# Substitutions in a nanobody against restriction endonuclease subunit S

The target was restriction endonuclease subunit S from Alistipes.

Target sequence: MRLSSICALIDGEKKEGQQLCLDAKFLRGKSTGEYQQRGKFVHKGDNIILVDGENSGEVFTVPCDGYMGSTFKQLWVSSAMHLPYVLNFILFYKELLRKSKRGAAIPHLNKEIFYSLIIGMPPYREQQRISARIDELSQLFK

Starting nanobody, numbered sequentially rather than by an antibody scheme: QVQLVETGGGLVQPGGSLRLSCTASGFTLRDHPMTWYRQAPGKQRELVAVISAENRYPNYTDSVRGRFTISRDNTKNMVYLQMNSLKPEDTAVYYCNVDESSSWGQGTQVTVSS

The two are predicted to dock like this:
């Protein structure tokens, strides 16, 4: 099944007014954040994905309302899918790209390529089991 | 190049229904997720619904889930929003969008009042 069949990359709402900037440094806990007077607004609990830079493909769950950074798109996933299963697939794709390159290539998330990726669609309960097993394995590796 | 035209808005009473249509030209809908947004006077444009490519899976904001249905007809290059059990807070201009791009139509006004 093509990834475009179960998700979408969308913009946040264009908004004016002072809001916290949810850039990658803030989302990783490496800054206290800065305020901006306008931007693309997202709500707490939304998922956003980096589409530019060396960490393209990284997904964050928005911790508070604010403006997403310019290198992000909002990631909307069908409720038919178990969200952690989809996020693990995206992470695996991102890591495959990083391992296939010799240097620190700066990957960019090409939307047409991203949408064309093939994801398996087992029953929802199997998606839950698969993602739980991936999480267990991830904790065993440092 | 890409054009989106929204139709089907109007004035309805609370509890009523409307069906919005979005006609797309300059590209083929089948291969793209499509969205509906709305903007009430003095408020921000908000996401309402999205449908994945190939008429597969819809998703909705919580405020419209169970009342609104997004669908597409790829042979007509159209996207629809069926709105049931309309409430006054659904009053807005409704827009469709294909690529989170700056290609917006003029929208269609939906007014829900007694």
């Amino acid at each position: 099944m093509r990834l475009s069949s179960i998700c979408a990359l969308i913009d946040g709402e264009k908004k004016e007014g002072q809001q916290l900037c949810l850039d990658a440094k803030f989302l990783r806990g490496k800054s206290t954040g800065e305020y901006q007077q306008r931007g693309k607004f997202v709500h707490k609990g939304d998922n956003i994905i980096l589409v530019d830079g060396e960490n393209s493909g990284e997904v964050f769950t928005v911790p508070c309302d604010g403006y997403m950074g310019s290198t992000f798109k909002q990631l909307w996933v069908s409720s038919a899918m178990h969200l952690p299963y989809v996020l693990n697939f995206i992470l695996f794709y991102k890591e495959l790209l990083r391992k296939s390159k010799r240097g620190a290539a700066i990957p960019h998330l090409n939307k047409e390529i991203f949408y064309s990726l093939i994801i398996g669609m087992p029953p929802y309960r199997e998606q839950q089991r698969i993602s739980a097993r991936i999480d267990e394995l991830s904790q065993l590796f440092k | 190049q890409v054009q989106l035209v929204e139709t089907g808005g109007g004035l309805v009473q609370p509890g009523g229904s409307l069906r919005l249509s979005c006609t797309a030209s300059g590209f083929t809908l089948r291969d793209h997720p499509m969205t509906w947004y709305r903007q009430a006077p003095g408020k921000q444009r908000e996401l309402v619904a999205v449908i994945s490519a190939e008429n597969r899976y819809p998703n909705y904001t919580d405020s419209v889930r169970g009342r609104f249905t997004i669908s597409r007809d790829n042979t007509k290059n159209m996207v629809y929003l069926q709105m049931n059990s309309l409430k006054p807070e659904d009053t807005a201009v409704y827009y469709c969008n294909v690529d989170e791009s700056s290609s917006w139509g003029q929208g269609t006004q939906v007014t829900v009042s007694s």

All structures and outcomes described here were computed, and none was measured.

## Mutant 1: A53E

Binder A53, in CDR2, lay against target S4, and their backbones shared a hydrogen bond. The predicted outcome of A53E for engagement of the target was a loss. The mutant could not be placed reliably on the target. A close backbone pairing probably left little room for a long, charged side chain. The starting design remained the parent.

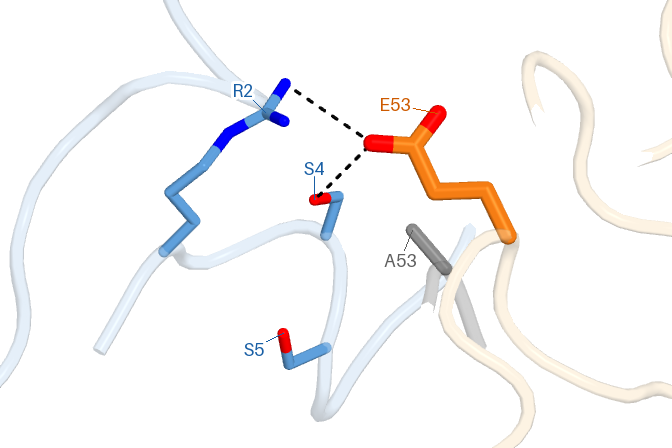
A53E beside target R2, S4 and S5, with the old side chain gray, the new one orange and target residues blue. In every panel, a dashed line is a polar contact in that particular model; a bond that most other predictions lack is treated as absent in the text.

## Mutant 2: R30S + H32F + S52T

Binder R30 and H32, in CDR1, had no persistent contacts, while S52 touched target S5 and hydrogen-bonded to its backbone. These substitutions were expected to strengthen the complex greatly, and the mutant became the parent.

S30 stayed out of contact, but F32 rested on target E112 and Y115. T52 kept the hydrogen bond and also reached target I6, C7 and W76. Elsewhere, binder P33 gained contact with target S4, and binder D99 formed a salt bridge with target K73. The nonpolar ring and threonine's extra methyl group plausibly improved packing, although their contributions were not separated.

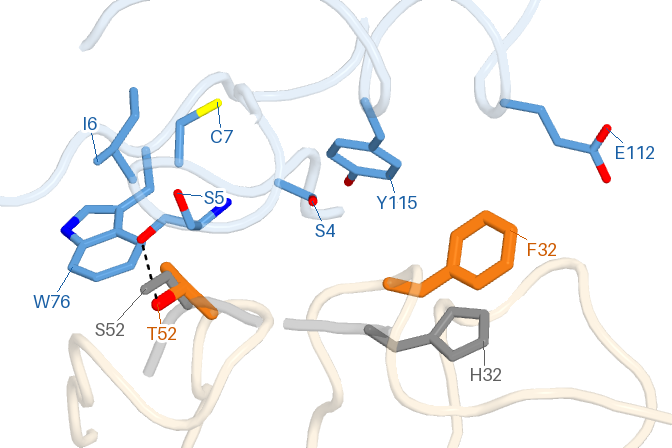
S52T and H32F with target S5, I6, C7, W76, E112 and Y115.

## Mutant 3: F32I + V98L + E100R

Binder F32 touched target E112 and Y115, while V98 had no steady partner. Binder E100 formed a salt bridge with target K14 and a backbone hydrogen bond to the like-charged D11. When the three substitutions were introduced, the modelled complex was much weaker. No dependable structure emerged. Losing the ring or reversing the charge could each have been responsible.

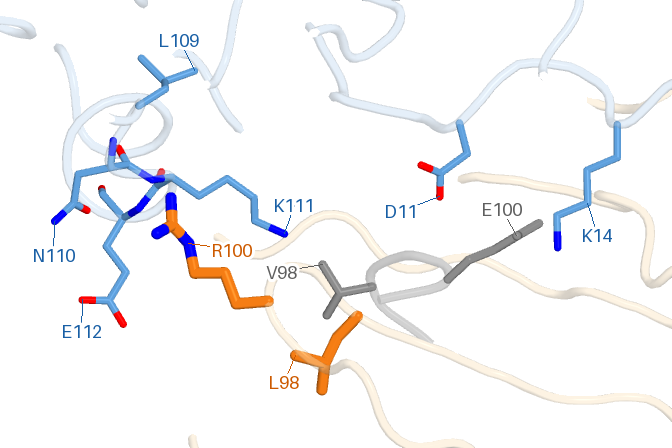
E100R and V98L overlaid on the parent's pose, near target D11, K14, K111 and E112.

## Mutant 4: D31F + R56K + Y57R + N59D

Binder D31 formed a salt bridge with target R2. In CDR2, R56 touched target M1, Y57 covered target S5, I6, S78 and A80, and N59 met target W76. With these substitutions, predicted binding fell far below that of the parent.

F31 lay against target R2 and S116, and D59 gained a hydrogen bond to target W76, as did binder N55 to the backbone of target S5. However, the salt bridge was gone, K56 had no lasting contact, and R57 retained only target A80. The new interactions apparently could not repay those losses.

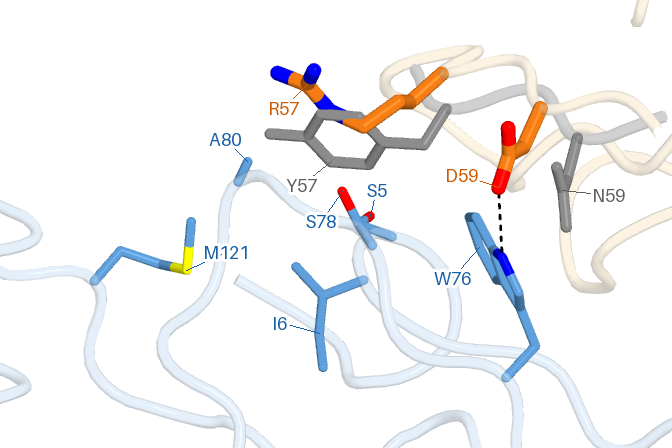
Y57R and N59D with target S5, I6, W76, S78 and A80.

## Mutant 5: F32L + P33I + R56V

Binder F32 and P33 shared target Y115, with F32 also touching target E112 and P33 touching target S4 and A8. Binder R56 met target M1. The predicted outcome for engagement of the target was a large loss. The model found no convincing arrangement for the complex. Replacing both a flat ring and a rigid proline may have spoiled the fit of CDR1.

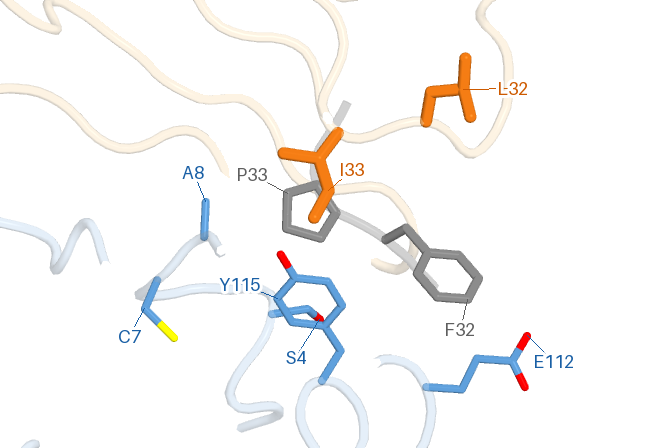
P33I and F32L with target S4, A8, E112 and Y115.

## Mutant 6: Y57N

Binder Y57 spanned target S5, I6, S78 and A80. Y57N was expected to weaken the complex severely. The mutant's contacts could not be assigned, but this single substitution showed that the position mattered. Asparagine was probably too short and polar to replace an aromatic ring across this partly nonpolar patch.

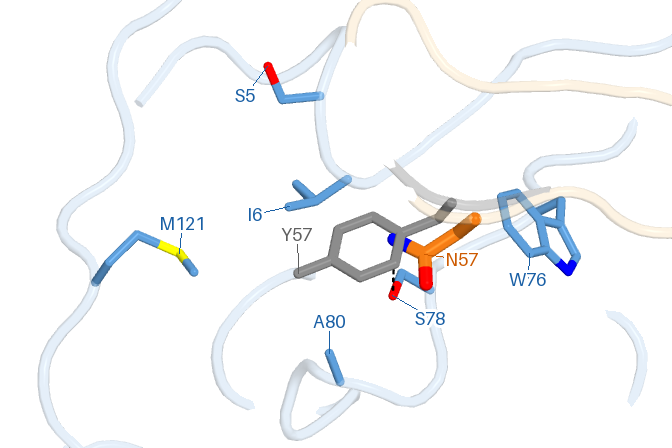
Y57N with target S5, I6, S78 and A80.

## Mutant 7: D31Y + T52E + R56F

Binder D31 paired with target R2, binder T52 nestled among target S5, I6, C7 and W76, and binder R56 touched target M1. When all three were replaced, the predicted complex was far weaker and had no well-defined geometry. Forcing a charged glutamate into threonine's snug site was a plausible cause, though either new aromatic residue could have contributed.

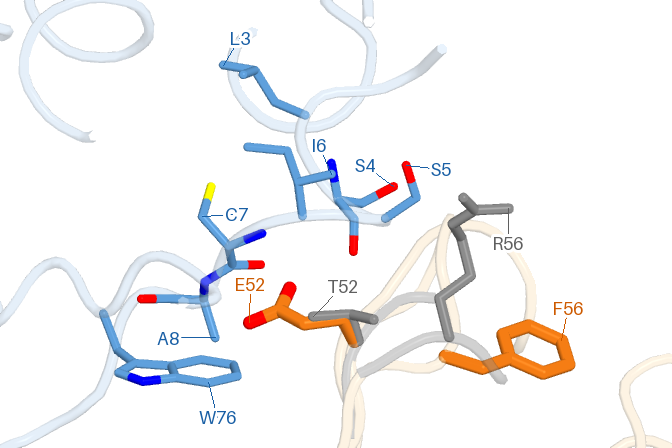
T52E and R56F overlaid on the parent's pose, near target S5, I6, C7 and W76.

## Mutant 8: D31S + Y57F + D99W

Binder D31 formed a salt bridge with target R2, as did binder D99 with target K73 and K111. Binder Y57 covered target S5, I6, S78 and A80. With these substitutions, computed binding was down relative to the parent.

F57 kept the same neighbours, S31 made a backbone hydrogen bond to target S4, and W99 leaned on target K111 and Y115. Because the ring contacts at 57 survived, the lost salt bridges or tryptophan's bulk seemed the likelier explanations.

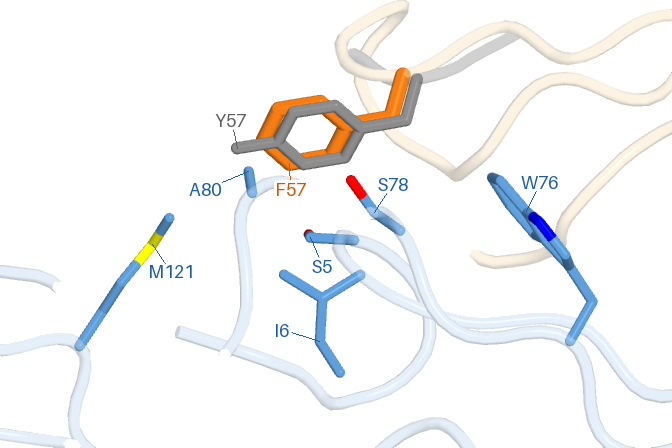
Y57F with target S5, I6, S78 and A80.

## Mutant 9: P33F + A53H + D99S

Binder P33 touched target S4, A8 and Y115, binder A53 paired with the backbone of target S4, and binder D99 engaged target K73 and K111. The predicted outcome for engagement was a heavy loss.

The nanobody adopted a different pose, with F33 on target F26, L27 and P63, H53 grazing target R28 and G29, and S99 making a backbone hydrogen bond to target K44. The larger side chains at 33 and 53 probably did not fit the original site.

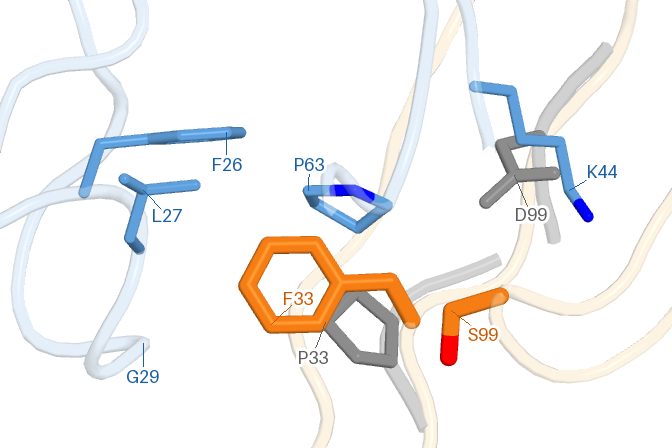
P33F and D99S near target F26, L27, K44 and P63, with the parent overlaid on the mutant's pose.

## Mutant 10: A53D + Y57G + N59G + E100G

In the binder, A53 met target S4, Y57 covered the patch around target I6 and A80, N59 touched target W76, and E100 engaged target D11 and K14. The four substitutions were expected to weaken the complex.

The pose changed, leaving D53 without a steady partner. G57, G59 and G100 only brushed the target, at E13, I10 and S78 to A80, respectively. Stripping away side chains while adding a charge at 53 presumably removed support for the original orientation.

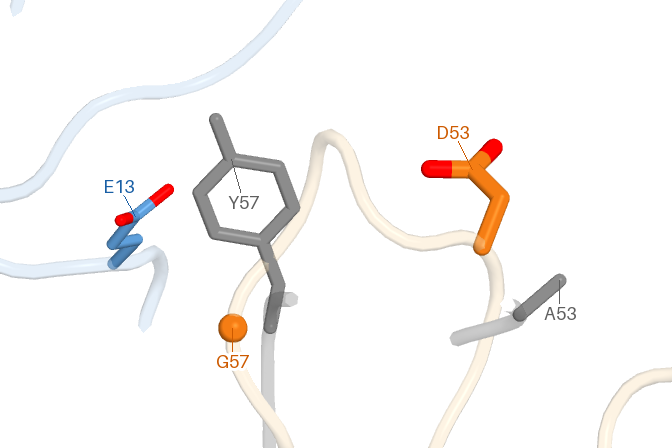
Y57G and A53D with target E13, the parent overlaid on the mutant's pose.

## Mutant 11: P58A

Binder P58 made only glancing contact with target W76. When P58A was introduced, the modelled complex was essentially no different, and the parent was retained. A58 touched the same residue just as lightly, suggesting that proline's ring contributed little here.

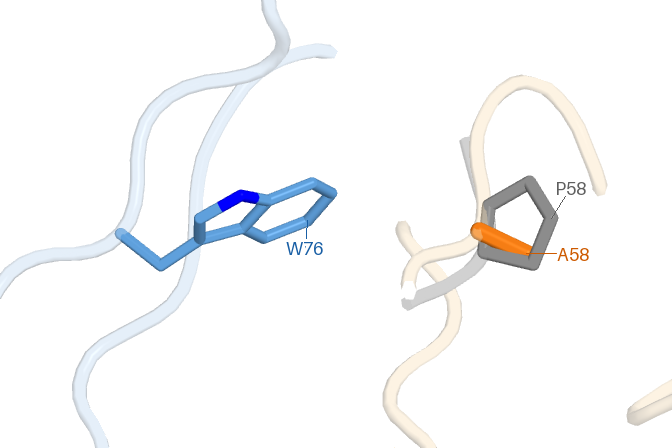
P58A beside target W76.

## Mutant 12: E54N

Binder E54 skimmed target R2 and S5. With E54N, predicted binding rose above that of the parent, and the substitution was carried forward. N54 settled against target S5, while binder T52 lost its contact with target C7. The shorter, neutral amide may have fitted beside the serine better than glutamate, which had formed no salt bridge with the nearby arginine.

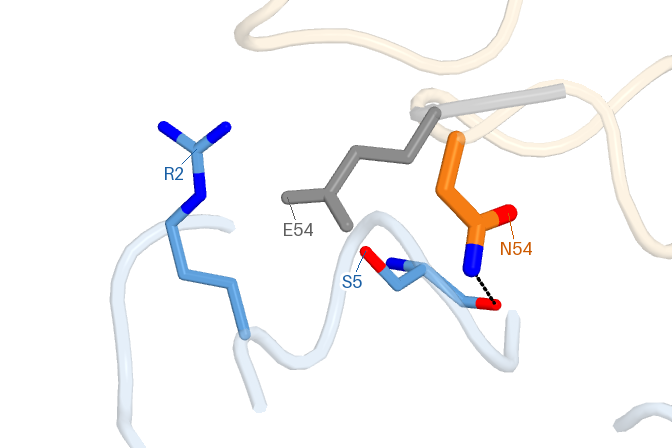
E54N with target R2 and S5.

## Mutant 13: D31G + F32D + V50A + A53V

In CDR1, D31 paired with target R2 and F32 lay on target E112 and Y115. In CDR2, V50 touched target W76 and A53 met target S4. The predicted outcome of these substitutions for engagement was a large loss.

No trustworthy pose was obtained. An aspartate near target E112 could have been repelled, alanine offered less surface to target W76, and valine may have crowded the backbone pairing. These possibilities could not be distinguished.

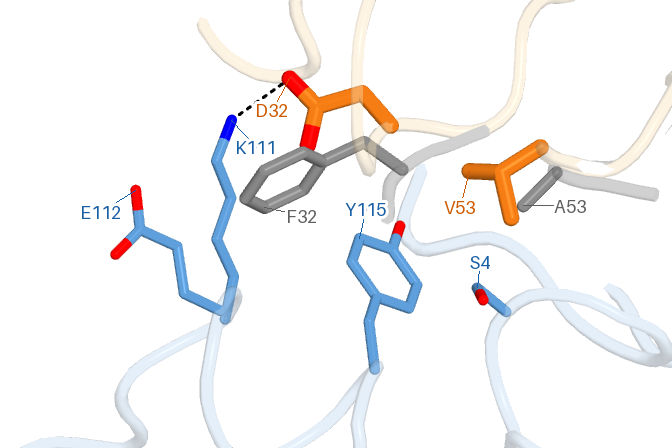
A53V and F32D with target S4, K111, E112 and Y115.

## Mutant 14: E100G

In the current parent, binder E100 rested against target D11, bringing like charges together. E100G was expected to weaken the complex. G100 made only faint contact with target D11 and K73. In this setting, lost packing or added loop flexibility apparently outweighed any relief from repulsion.

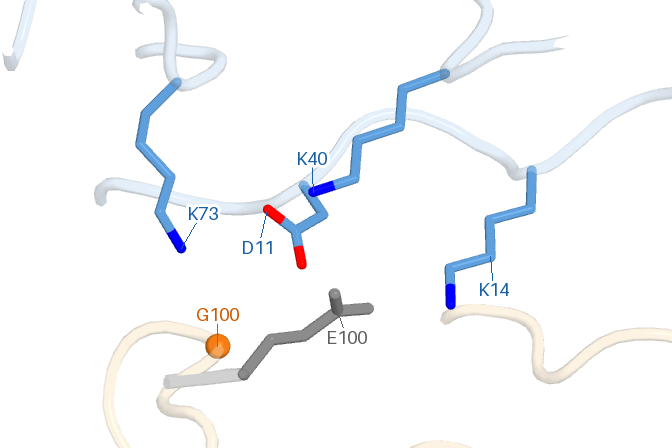
E100G with target D11, K14, K40 and K73.

## Mutant 15: F32L

Binder F32 lay across E112 and Y115 on a target helix. When F32L was introduced alone, the predicted complex was much weaker. L32 still touched target Y115 but no longer reached E112. Hydrophobicity alone therefore seemed insufficient, and the broad, flat face of phenylalanine was probably what suited this surface.

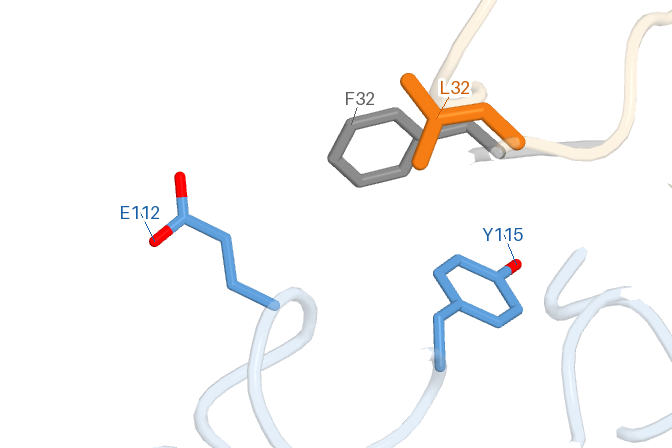
F32L with target E112 and Y115.

## Mutant 16: D31N + D99A + E100G + S101F

Binder D31 and D99 formed salt bridges with target R2 and K111, respectively. Binder E100 lay against target D11, and binder S101 scarcely reached target K111. With these substitutions, computed binding was up, and the mutant became the parent.

N31 hydrogen-bonded to target R2 and made a backbone hydrogen bond to target S4. A99 made one to target Y115, G100 paired backbone to backbone with target L9, and F101 lay along target K111. Binder Y57 lost contact with target I6.

Small residues at 99 and 100 may have let the CDR3 backbone approach the target, replacing charge pairing with hydrogen bonds and packing. No single substitution could take the credit. E100G had been unfavorable alone, so its effect was either altered or offset by its companions.

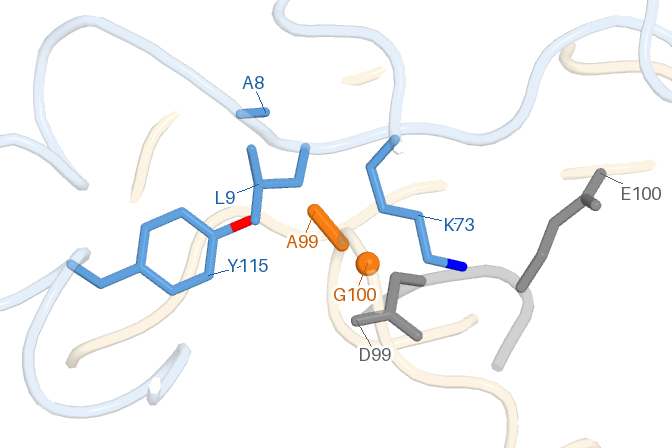
E100G and D99A near target A8, L9, K73 and Y115, with the earlier binder overlaid on the mutant's pose.

## Mutant 17: N55G

Binder N55 had no persistent contact with the target. The predicted outcome of N55G for engagement was no appreciable change, so the parent was kept. G55 also lacked a partner, although binder E46 now sat near the like-charged target E13. The side chain at 55 probably contributed little to this interface.

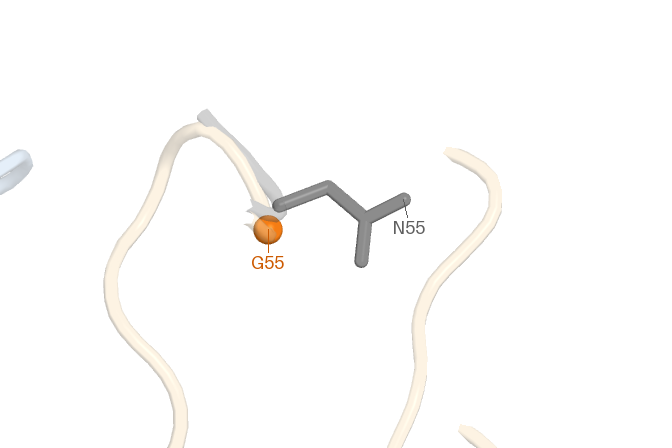
N55G, with no target residue close enough to be drawn.

## Mutant 18: A53F

Binder A53 still lay against target S4, with their backbones hydrogen-bonded. A53F was expected to weaken the complex greatly, and it was not adopted. The mutant had no reliable placement. As charged glutamate and nonpolar phenylalanine had each been unfavorable here alone, size was the likeliest common cause.

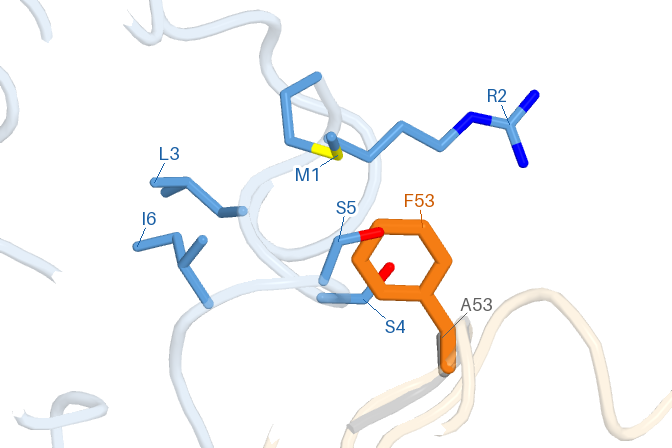
A53F overlaid on the parent's pose, beside target M1 to I6.

## The final design

Mutant 16 was the best design, with a confidently modelled interface and much better predicted binding than the start. It carried R30S + D31N + H32F + S52T + E54N + D99A + E100G + S101F.

Final sequence: QVQLVETGGGLVQPGGSLRLSCTASGFTLSNFPMTWYRQAPGKQRELVAVITANNRYPNYTDSVRGRFTISRDNTKNMVYLQMNSLKPEDTAVYYCNVAGFSSWGQGTQVTVSS

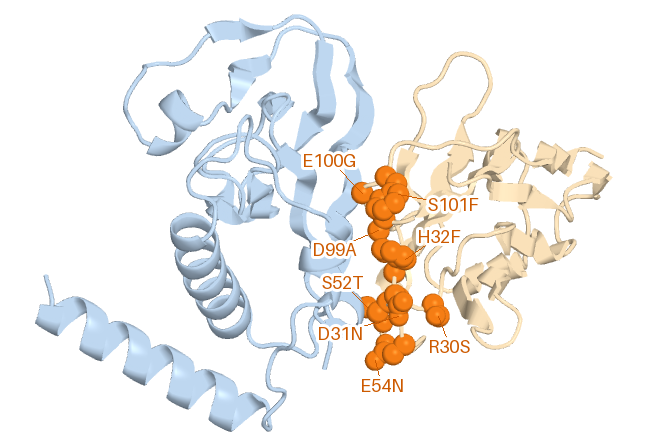
The whole final complex, with the target pale blue, the binder pale orange and side chains that differ from the start as orange spheres.

## What the predictions favored

The clearest preferences were at three binder positions: phenylalanine at 32 against target E112 and Y115, a small alanine at 53 against target S4, and an aromatic residue, here tyrosine, at 57 over target S78 and A80.

Around these, the favored binder placed P33 against target S4, A8 and Y115, the compact V50, T52 and N59 around target W76, and the neutral amides N31 and N54 at target R2 and S5. Framework Y37, Q44 and L47 met target D11, K14 and I10, respectively, but were never varied. In CDR3, the predictions favored small residues at 99 and 100 with phenylalanine at 101, a combination tested only together with D31N.

Binder positions 55 and 58 tolerated smaller residues. The predictions argued against enlarging residue 53 or removing the ring at 32 or 57. With less certainty, because the evidence came from combined substitutions, they also disfavored bulk at 33 and a long, charged side chain at 52.